Scientist: The target is a chalcone isomerase domain-containing protein from Pseudomonas, possibly just one domain of it, and the binder is a 63-residue minibinder.

Target sequence: MDRPSLPLLRQYLTHVVERRTLGLLFSALLLCSPGAFASWQALLPGGRLIGSAEFRLYGFRVYNASLWGASAQVDYQQPFALELTYHRSITRAQLVDVSVDEIRRLRGGSVDEAQLKLWQAQMARAFVDVEPGQRIIGVFLPGAGARFYVDDRLHYEVADPAFSRAFFDIWFDPRTRNPELRQRLLGGQ

Starting binder: SRKELKKKLTKIIKKLKKADDAYDAGDDDAGEDSAELLEEFAEYAEENDFTEDEVISVLYSNL

Co-folded model of the target and the binder:
């Protein structure tokens, strides 16, 4: 059985990824540089880098994700931050549409479509078009909601605890579409 | 048009995702379909001069 197309496309992108693998292996160390404090880190008492990993689609790097918090696990009773450093341009509309689809999938038969429409409107205000190198930080605040930072500036706050749980479940629910990403974000636990 | 070319690329990706999901669920024949669709995707993107950013945009939108 000859399958040259899968190896061909992956070979092309694996070469680019392999040259940048050293960056992945040292990402956590570089992110812990003592000279780079962000205002959102003050919301994380005892916060540290828990895990970091690349999100890829068929070998294409899309973003690096880093989980910041006080615990080696996400328990939704303590604040945490998910930092996304984008490698590609993605429009706000795409970011919103994908997030809505993932929330609907994870909720299955229990999704309230009217609620999801309200959350879609909130995400449309919270998200921005992203470019390579741009950082988007989502901070989970137990009982309060979520704050969204662009590079380190507070951009929007969704004061809805139910939204914040549904949104971060995209990465941290065991049924996430990206179980390897989830495992690495949680520190390989 | 560029829009129509993107629509065909999107159609290939949707078929590829369906085949990948079937393969992950244990349908071994879908693995051959997935490989053929990936080759079709790569050839179509190359023949029509899609940039890497355009390809990633289509892939991301069809997660």
């Amino acid at each position: 059985m000859d399958r040259p197309s899968l190896p061909l496309l992956r070979q092309y992108l694996t070469h680019v990824v392999e040259r940048r693998t050293l960056g992945l292996l040292f990402s956590a160390l570089l992110l812990c540089s003592p000279g780079a404090f962000a205002s959102w880190q003050a919301l994380l008492p005892g916060g540290r880098l828990i895990g970091s990993a690349e999100f890829r689609l068929y070998g294409f790097r899309v973003y690096n994700a880093s989980l910041w918090g006080a615990s080696a696990q996400v328990d939704y009773q303590q604040p945490f931050a998910l930092e996304l450093t984008y490698h590609r341009s993605i429009t706000r509309a795409q970011l919103v549409d994908v997030s809505v689809d993932e929330i609907r999938r994870l909720r299955g038969g229990s999704v309230d479509e009217a609620q999801l429409k309200l959350w879609q409107a909130q995400m449309a205000r919270a998200f921005v078009d992203v470019e390579p190198g741009q950082r988007i930080i989502g901070v989970f605040l137990p009982g309060a909601g979520a704050r969204f930072y662009v590079d380190d500036r507070l951009h929007y706050e969704v004061a809805d605890p139910a939204f914040s749980r549904a949104f971060f479940d995209i990465w941290f629910d065991p049924r996430t579409r990206n179980p390897e990403l989830r495992q690495r974000l949680l520190g390989g636990q | 048009s560029r829009k129509e070319l993107k629509k065909k690329l999107t159609k290939i990706i949707k078929k590829l995702k369906k085949a990948d999901d079937a393969y992950d669920a244990g349908d071994d024949d879908a693995g051959e379909d997935s490989a053929e669709l990936l080759e079709e995707f790569a050839e179509y993107a190359e023949e029509n001069d899609f940039t890497e950013d355009e390809v990633i945009s289509v892939l991301y939108s069809n997660l």

What is the site like?

Colleague: It combines hydrophobic target residues, including Leu57, Tyr58, Phe60, Val62 and Ile90, with polar Gln94 and charged Arg88 and Arg177. The binder meets it with helices 1 and 3. All structures and binding outcomes here are computed, not measured.

Scientist: Do D20P and A35G damage the interface?

Colleague: No, predicted binding holds, so the start remains the best design so far. Proline in helix 1 gives up binder Asp20's hydrogen bond to target Tyr58, and the pose shifts. Position 35, in helix 2, has no steady target contact either way.

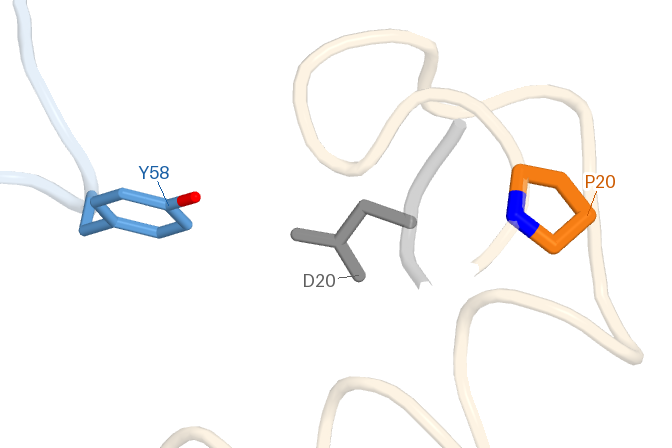
D20P near target Tyr58, with the old side chain gray, the new one orange and target residues blue. Throughout, dashed lines are the polar contacts of just the one model drawn; only those that persist from model to model count as bonds in the text.

Scientist: I only have budget for candidates expected to improve binding. Does D20I with I56R qualify?

Colleague: It doesn't; predicted binding goes down, and no reliable pose emerges. Isoleucine cannot hydrogen-bond to target Tyr58. Binder Ile56, in helix 3, rested against target Phe60 and Arg88, where another positive charge may be unwelcome.

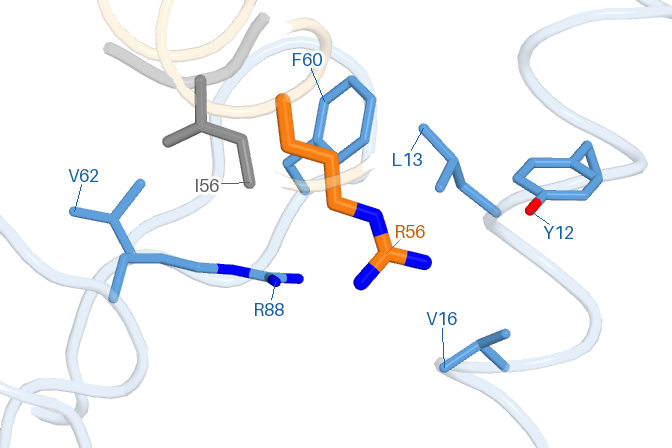
I56R laid onto the earlier pose, near target Phe60, Val62 and Arg88.

Scientist: Describe the change in predicted affinity from I56Q with S57H.

Colleague: Predicted affinity falls, and the binder's placement becomes uncertain. Glutamine makes position 56 polar, while histidine replaces the helix 3 serine that hydrogen-bonded to target Gln94. Either could be responsible.

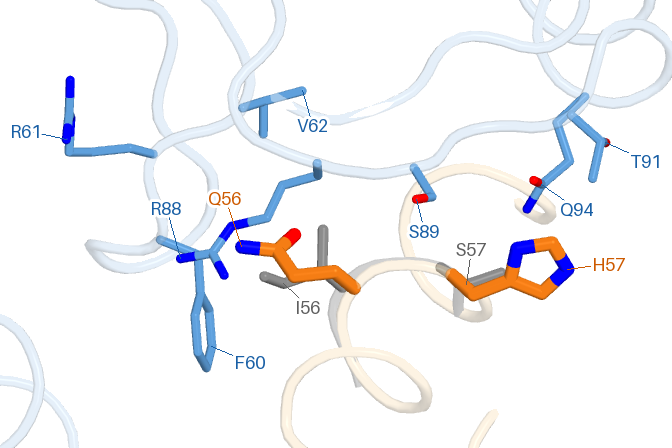
I56Q and S57H laid onto the earlier pose, near target Phe60, Arg88 and Gln94.

Scientist: Is K17W with D53Y predicted to bind weaker than the best design so far, or stronger?

Colleague: Weaker, by the prediction, with no dependable pose. Replacing binder Lys17 in helix 1 removes a like charge near target Arg177, but replacing binder Asp53 in helix 3 sacrifices a salt bridge to target Arg88.

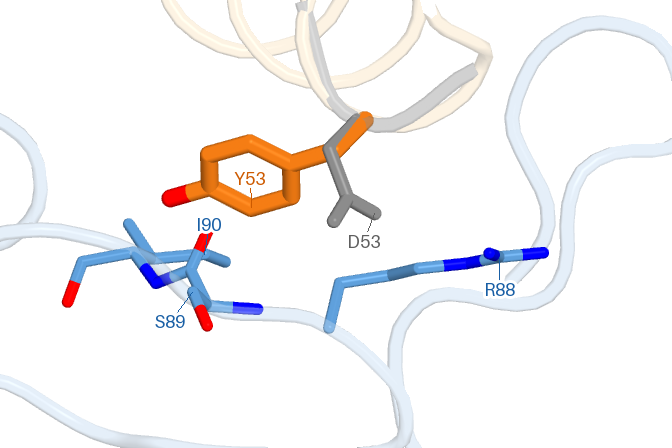
D53Y laid onto the earlier pose, near target Arg88, Ser89 and Ile90.

Scientist: Does D53Y with I56Y harm the interface?

Colleague: Yes, binding is expected to suffer, and the pose is unresolved. Tyrosine cannot keep the salt bridge to target Arg88, and two bulky rings may fit poorly around that residue and target Phe60.

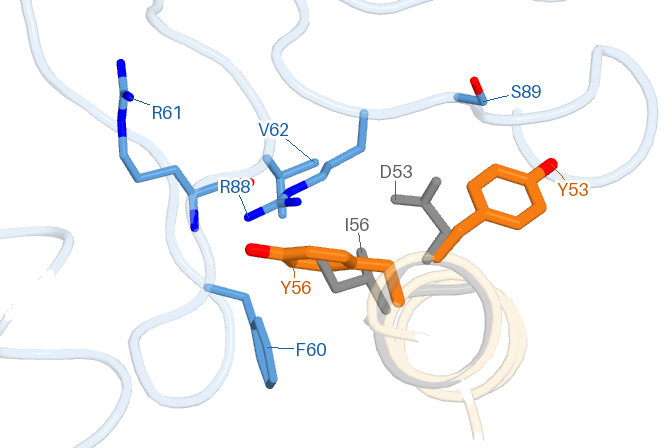
I56Y and D53Y laid onto the earlier pose, near target Phe60, Val62 and Arg88.

Scientist: Does S34V with I56F qualify for my budget?

Colleague: It qualifies; predicted binding goes up sharply, making this the best design so far. In a shifted pose, binder Phe56 keeps isoleucine's contacts with target Phe60 and Arg88 and also reaches Val62 and Ile90. The ring probably fills this hydrophobic patch better. Position 34 in helix 2 has no steady target contact before or after, though its contribution cannot be separated.

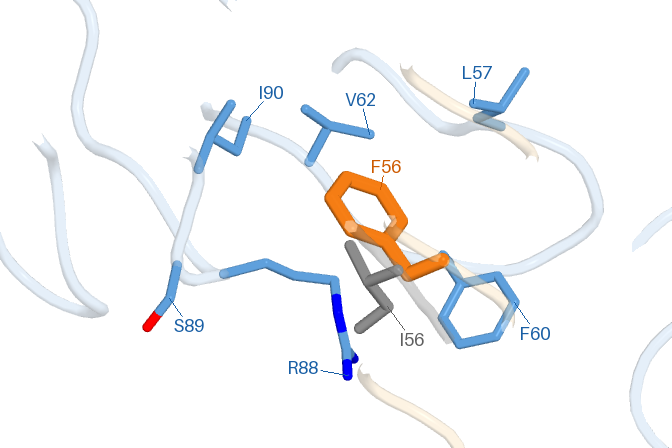
I56F among target Phe60, Val62, Arg88 and Ile90.

Scientist: From that design, how does predicted affinity change with A42F and F56R?

Colleague: It falls steeply, leaving no trustworthy pose. Arginine puts a charge where the ring lay in the hydrophobic patch. Binder Ala42, in helix 2, touched target Leu9, and phenylalanine might crowd that spot.

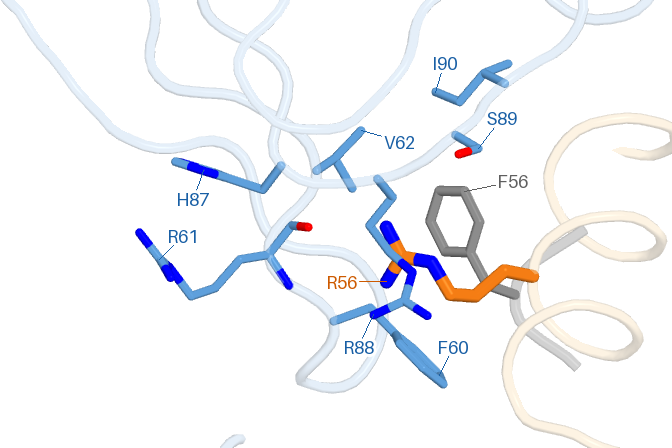
F56R laid onto the earlier pose, near target Phe60, Val62, Arg88 and Ile90.

Scientist: Would the Y60A candidate be expected to bind weaker or stronger?

Colleague: Weaker, as modelled. Binder Tyr60, in helix 3, lay against target Leu57, Ile90, Gln94 and Val98, whereas alanine only grazes Gln94. The pose shifts, parting binder Ser57 from target Gln94 and binder Leu63 from target Phe55. A new salt bridge from binder Asp24 to target Arg177 apparently cannot compensate.

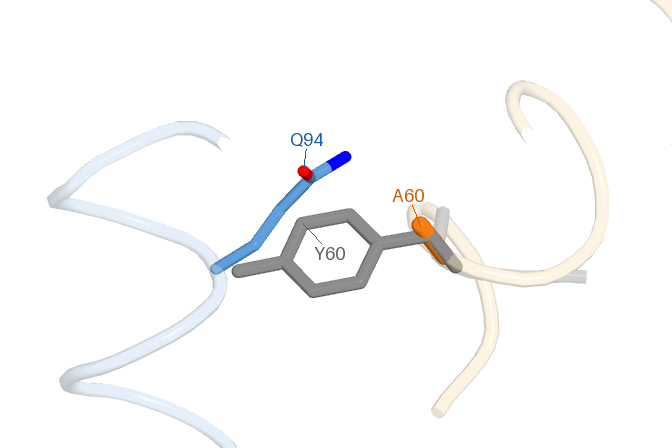
Y60A near target Gln94, with the old binder laid onto the new pose.

Scientist: Can you tell me whether K17I with E39D damages the interface?

Colleague: Binding is predicted to hold, and neither mutation is kept. Binder Ile17 trades the like charge near target Arg177 for packing against Tyr58, but binder Leu63 loses target Phe55. Position 39, in helix 2, makes no lasting target contact with either side chain.

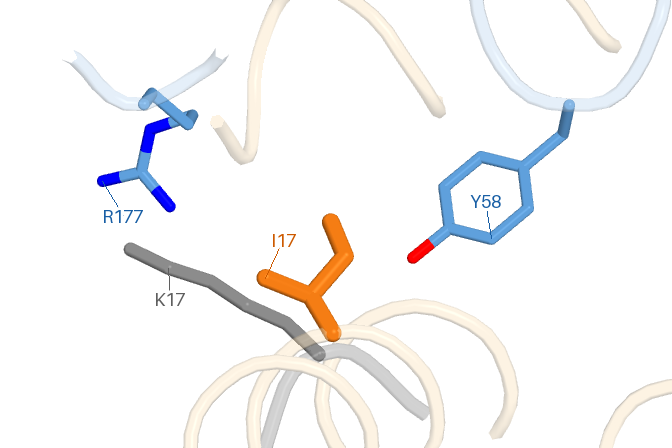
K17I near target Tyr58 and Arg177.

Scientist: Does F41Y with S57M earn a place in my budget?

Colleague: It doesn't; predicted binding goes down. Methionine touches target Gln94 without serine's hydrogen bonding, a plausible cause. Binder Ala42 also loses target Leu9, and binder Leu63 loses target Val98. Neither ring at position 41, in helix 2, steadily engages the target.

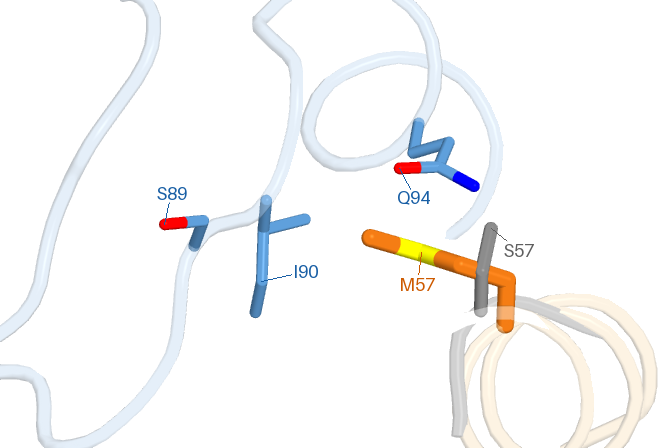
S57M near target Ser89, Ile90 and Gln94.

Scientist: Describe what K17H with D20K does to predicted affinity.

Colleague: It rises, and both mutations join the best design so far. Binder His17 packs against and hydrogen-bonds to target Tyr58, replacing a lysine that target Arg177 may have repelled. Binder Lys20 keeps aspartate's packing against Tyr58 without its hydrogen bond. The pose shifts and contacts with target Leu9 and Phe55 disappear, but the pair's gains seem to outweigh that.

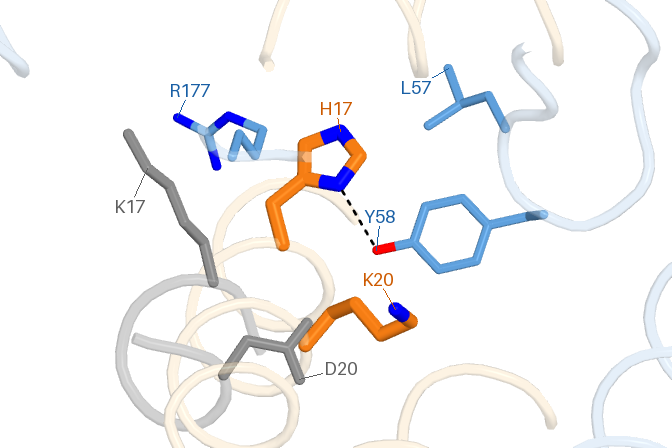
K17H and D20K near target Leu57, Tyr58 and Arg177.

Scientist: Would adding F41I make predicted binding weaker or stronger?

Colleague: Stronger, by the prediction, and it is carried forward. Neither side chain makes steady contact with the target, so direct contacts don't explain the gain, although the pose does shift.

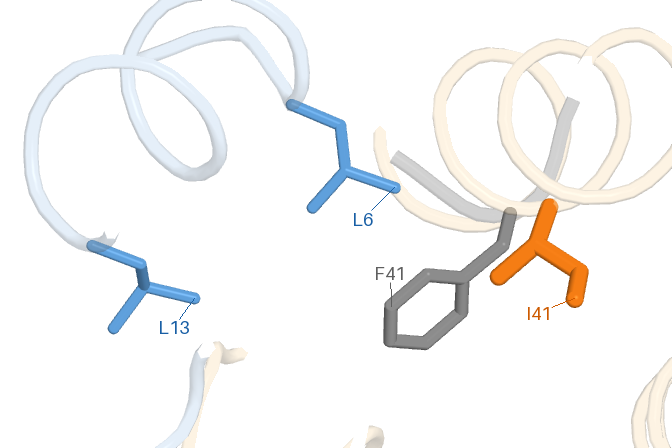
F41I with target Leu6 and Leu13.

Scientist: Do K20E and L59F hurt the interface?

Colleague: Yes, predicted binding suffers. Binder Glu20 stays against target Tyr58, adding a hydrogen bond to it, contact with Leu6 and a salt bridge to Arg10. Binder Tyr23 and Val34 also gain contacts as the pose moves. However, position 59 in helix 3 exchanges target Phe60 for Leu13, binder His17 stops packing against target Tyr58, and binder Asp21 loses its salt bridge to target Arg177. The new contacts may be worth less than those displaced.

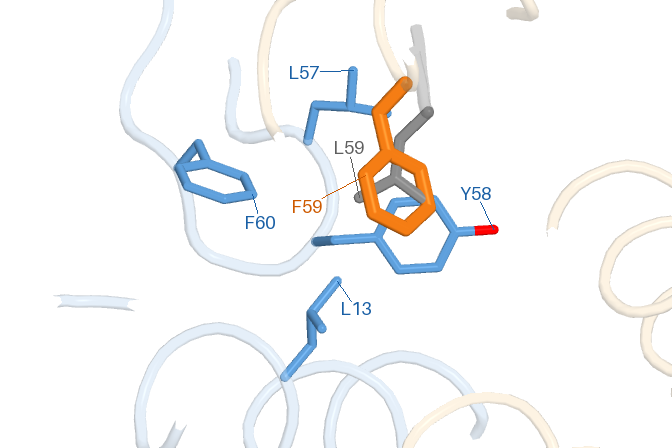
L59F near target Leu13, Tyr58 and Phe60, with the old binder laid onto the new pose.

Scientist: Does E52D with L59F qualify as an improvement?

Colleague: It doesn't; predicted binding drops sharply. Binder Glu52, in helix 3, leaned on target Phe60, while the shorter aspartate only brushes Phe60 and Arg88 in a shifted pose. Binder Phe59 retains leucine's contacts with target Tyr58 and Phe60 and adds Leu57. Lost reach at 52 or extra bulk at 59 could be responsible.

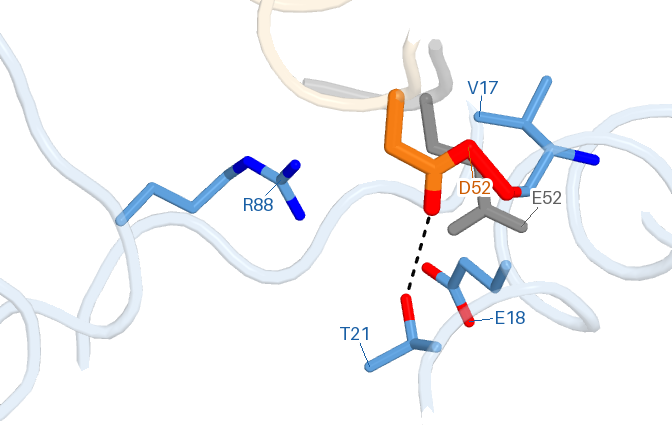
E52D with target Val17, Glu18, Thr21 and Arg88, the old binder laid onto the new pose.

Scientist: What happens to predicted affinity with F56Y alone?

Colleague: It falls steeply. Tyrosine still meets target Phe60, Val62 and Arg88 but loses Ile90. The only addition is a hydroxyl, which suggests this patch tolerates its polarity or extra length poorly.

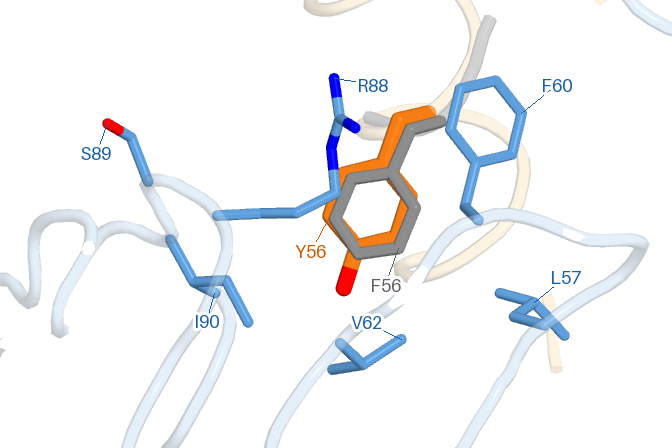
F56Y among target Phe60, Val62, Arg88 and Ile90.

Scientist: Is H17G with S57Y predicted to bind weaker or stronger?

Colleague: Weaker, as computed. Glycine hardly reaches target Tyr58, giving up histidine's packing and hydrogen bond, and may loosen helix 1. Binder Tyr57 rests against target Gln94 where serine hydrogen-bonded. Both losses could matter.

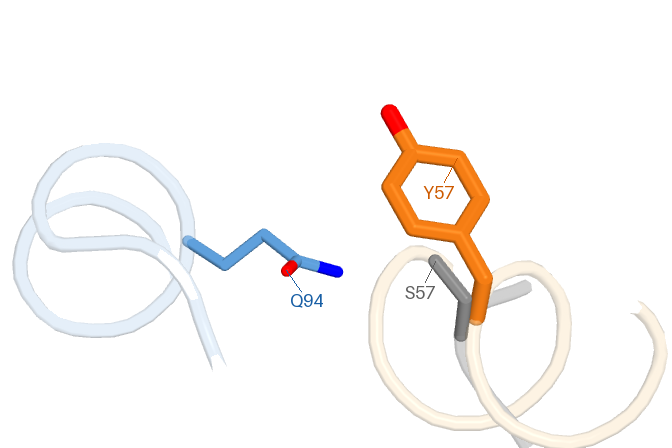
S57Y beside target Gln94.

Scientist: Is A42S damaging to the interface?

Colleague: No, binding is expected to hold, though the mutation isn't kept. Binder Ala42 touches target Leu6 in the best design so far. Serine loses that contact as the pose shifts, suggesting it contributes little.

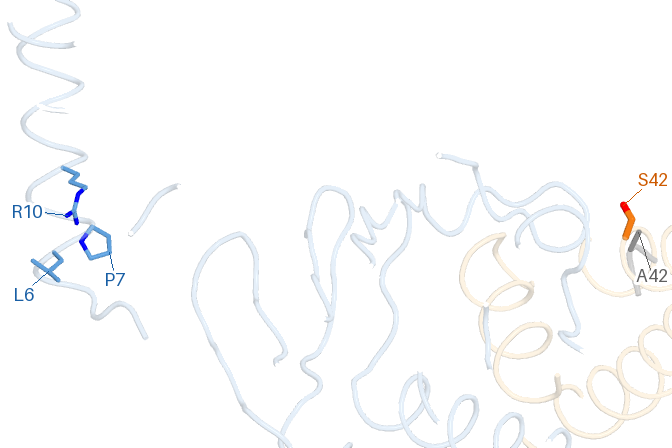
A42S near target Leu6, Pro7 and Arg10.

Scientist: Does A42S with E47A make my budget?

Colleague: It doesn't; predicted binding is flat. With the pose shifted, binder Ser42 leaves target Leu6 and just skims Leu9. Alanine at 47, also in helix 2, removes glutamate's faint contact with target Arg3.

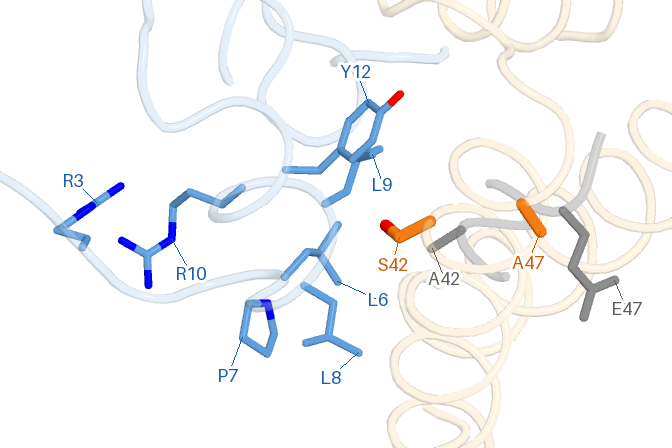
A42S and E47A near target Arg3, Leu6 and Leu9.

Scientist: Which candidate is best overall?

Colleague: The one carrying K17H, D20K, S34V, F41I and I56F, which is predicted to bind far better than the start.

Final binder: SRKELKKKLTKIIKKLHKAKDAYDAGDDDAGEDVAELLEEIAEYAEENDFTEDEVFSVLYSNL

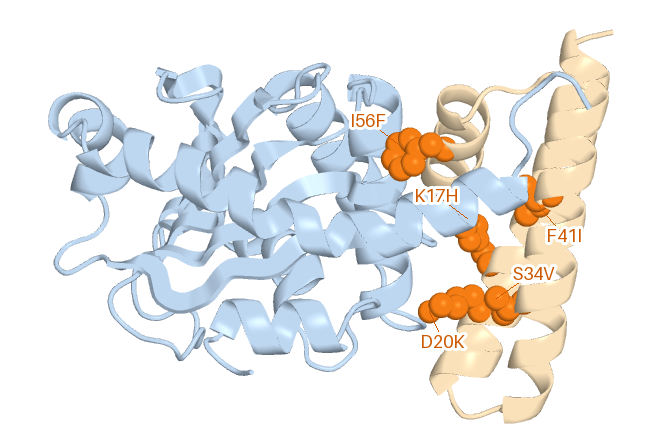
The final complex, with the target pale blue, the binder pale orange and side chains that differ from the start as orange spheres.

Scientist: So what does this target want from a binder?

Colleague: The predictions favor an aromatic face on helix 3, with binder Phe56 against target Phe60, Val62, Arg88 and Ile90, and binder Tyr60 across target Leu57, Ile90, Gln94, Leu95 and Val98. Single mutations support both, along with isoleucine over phenylalanine at binder position 41.

Paired mutations give less certain support to binder Ser57 hydrogen-bonding to target Gln94, binder Asp53 pairing with target Arg88, and binder Glu52 and Leu59 lying against target Phe60. On helix 1, they favor binder His17 and Lys20 together around target Tyr58.

The predictions argue against tyrosine at binder position 56 and alanine at 60. More tentatively, they disfavor other polar or charged residues at 56, bulky ones at 57 or 59, a shorter side chain at 52, and losing the negative charge at 53.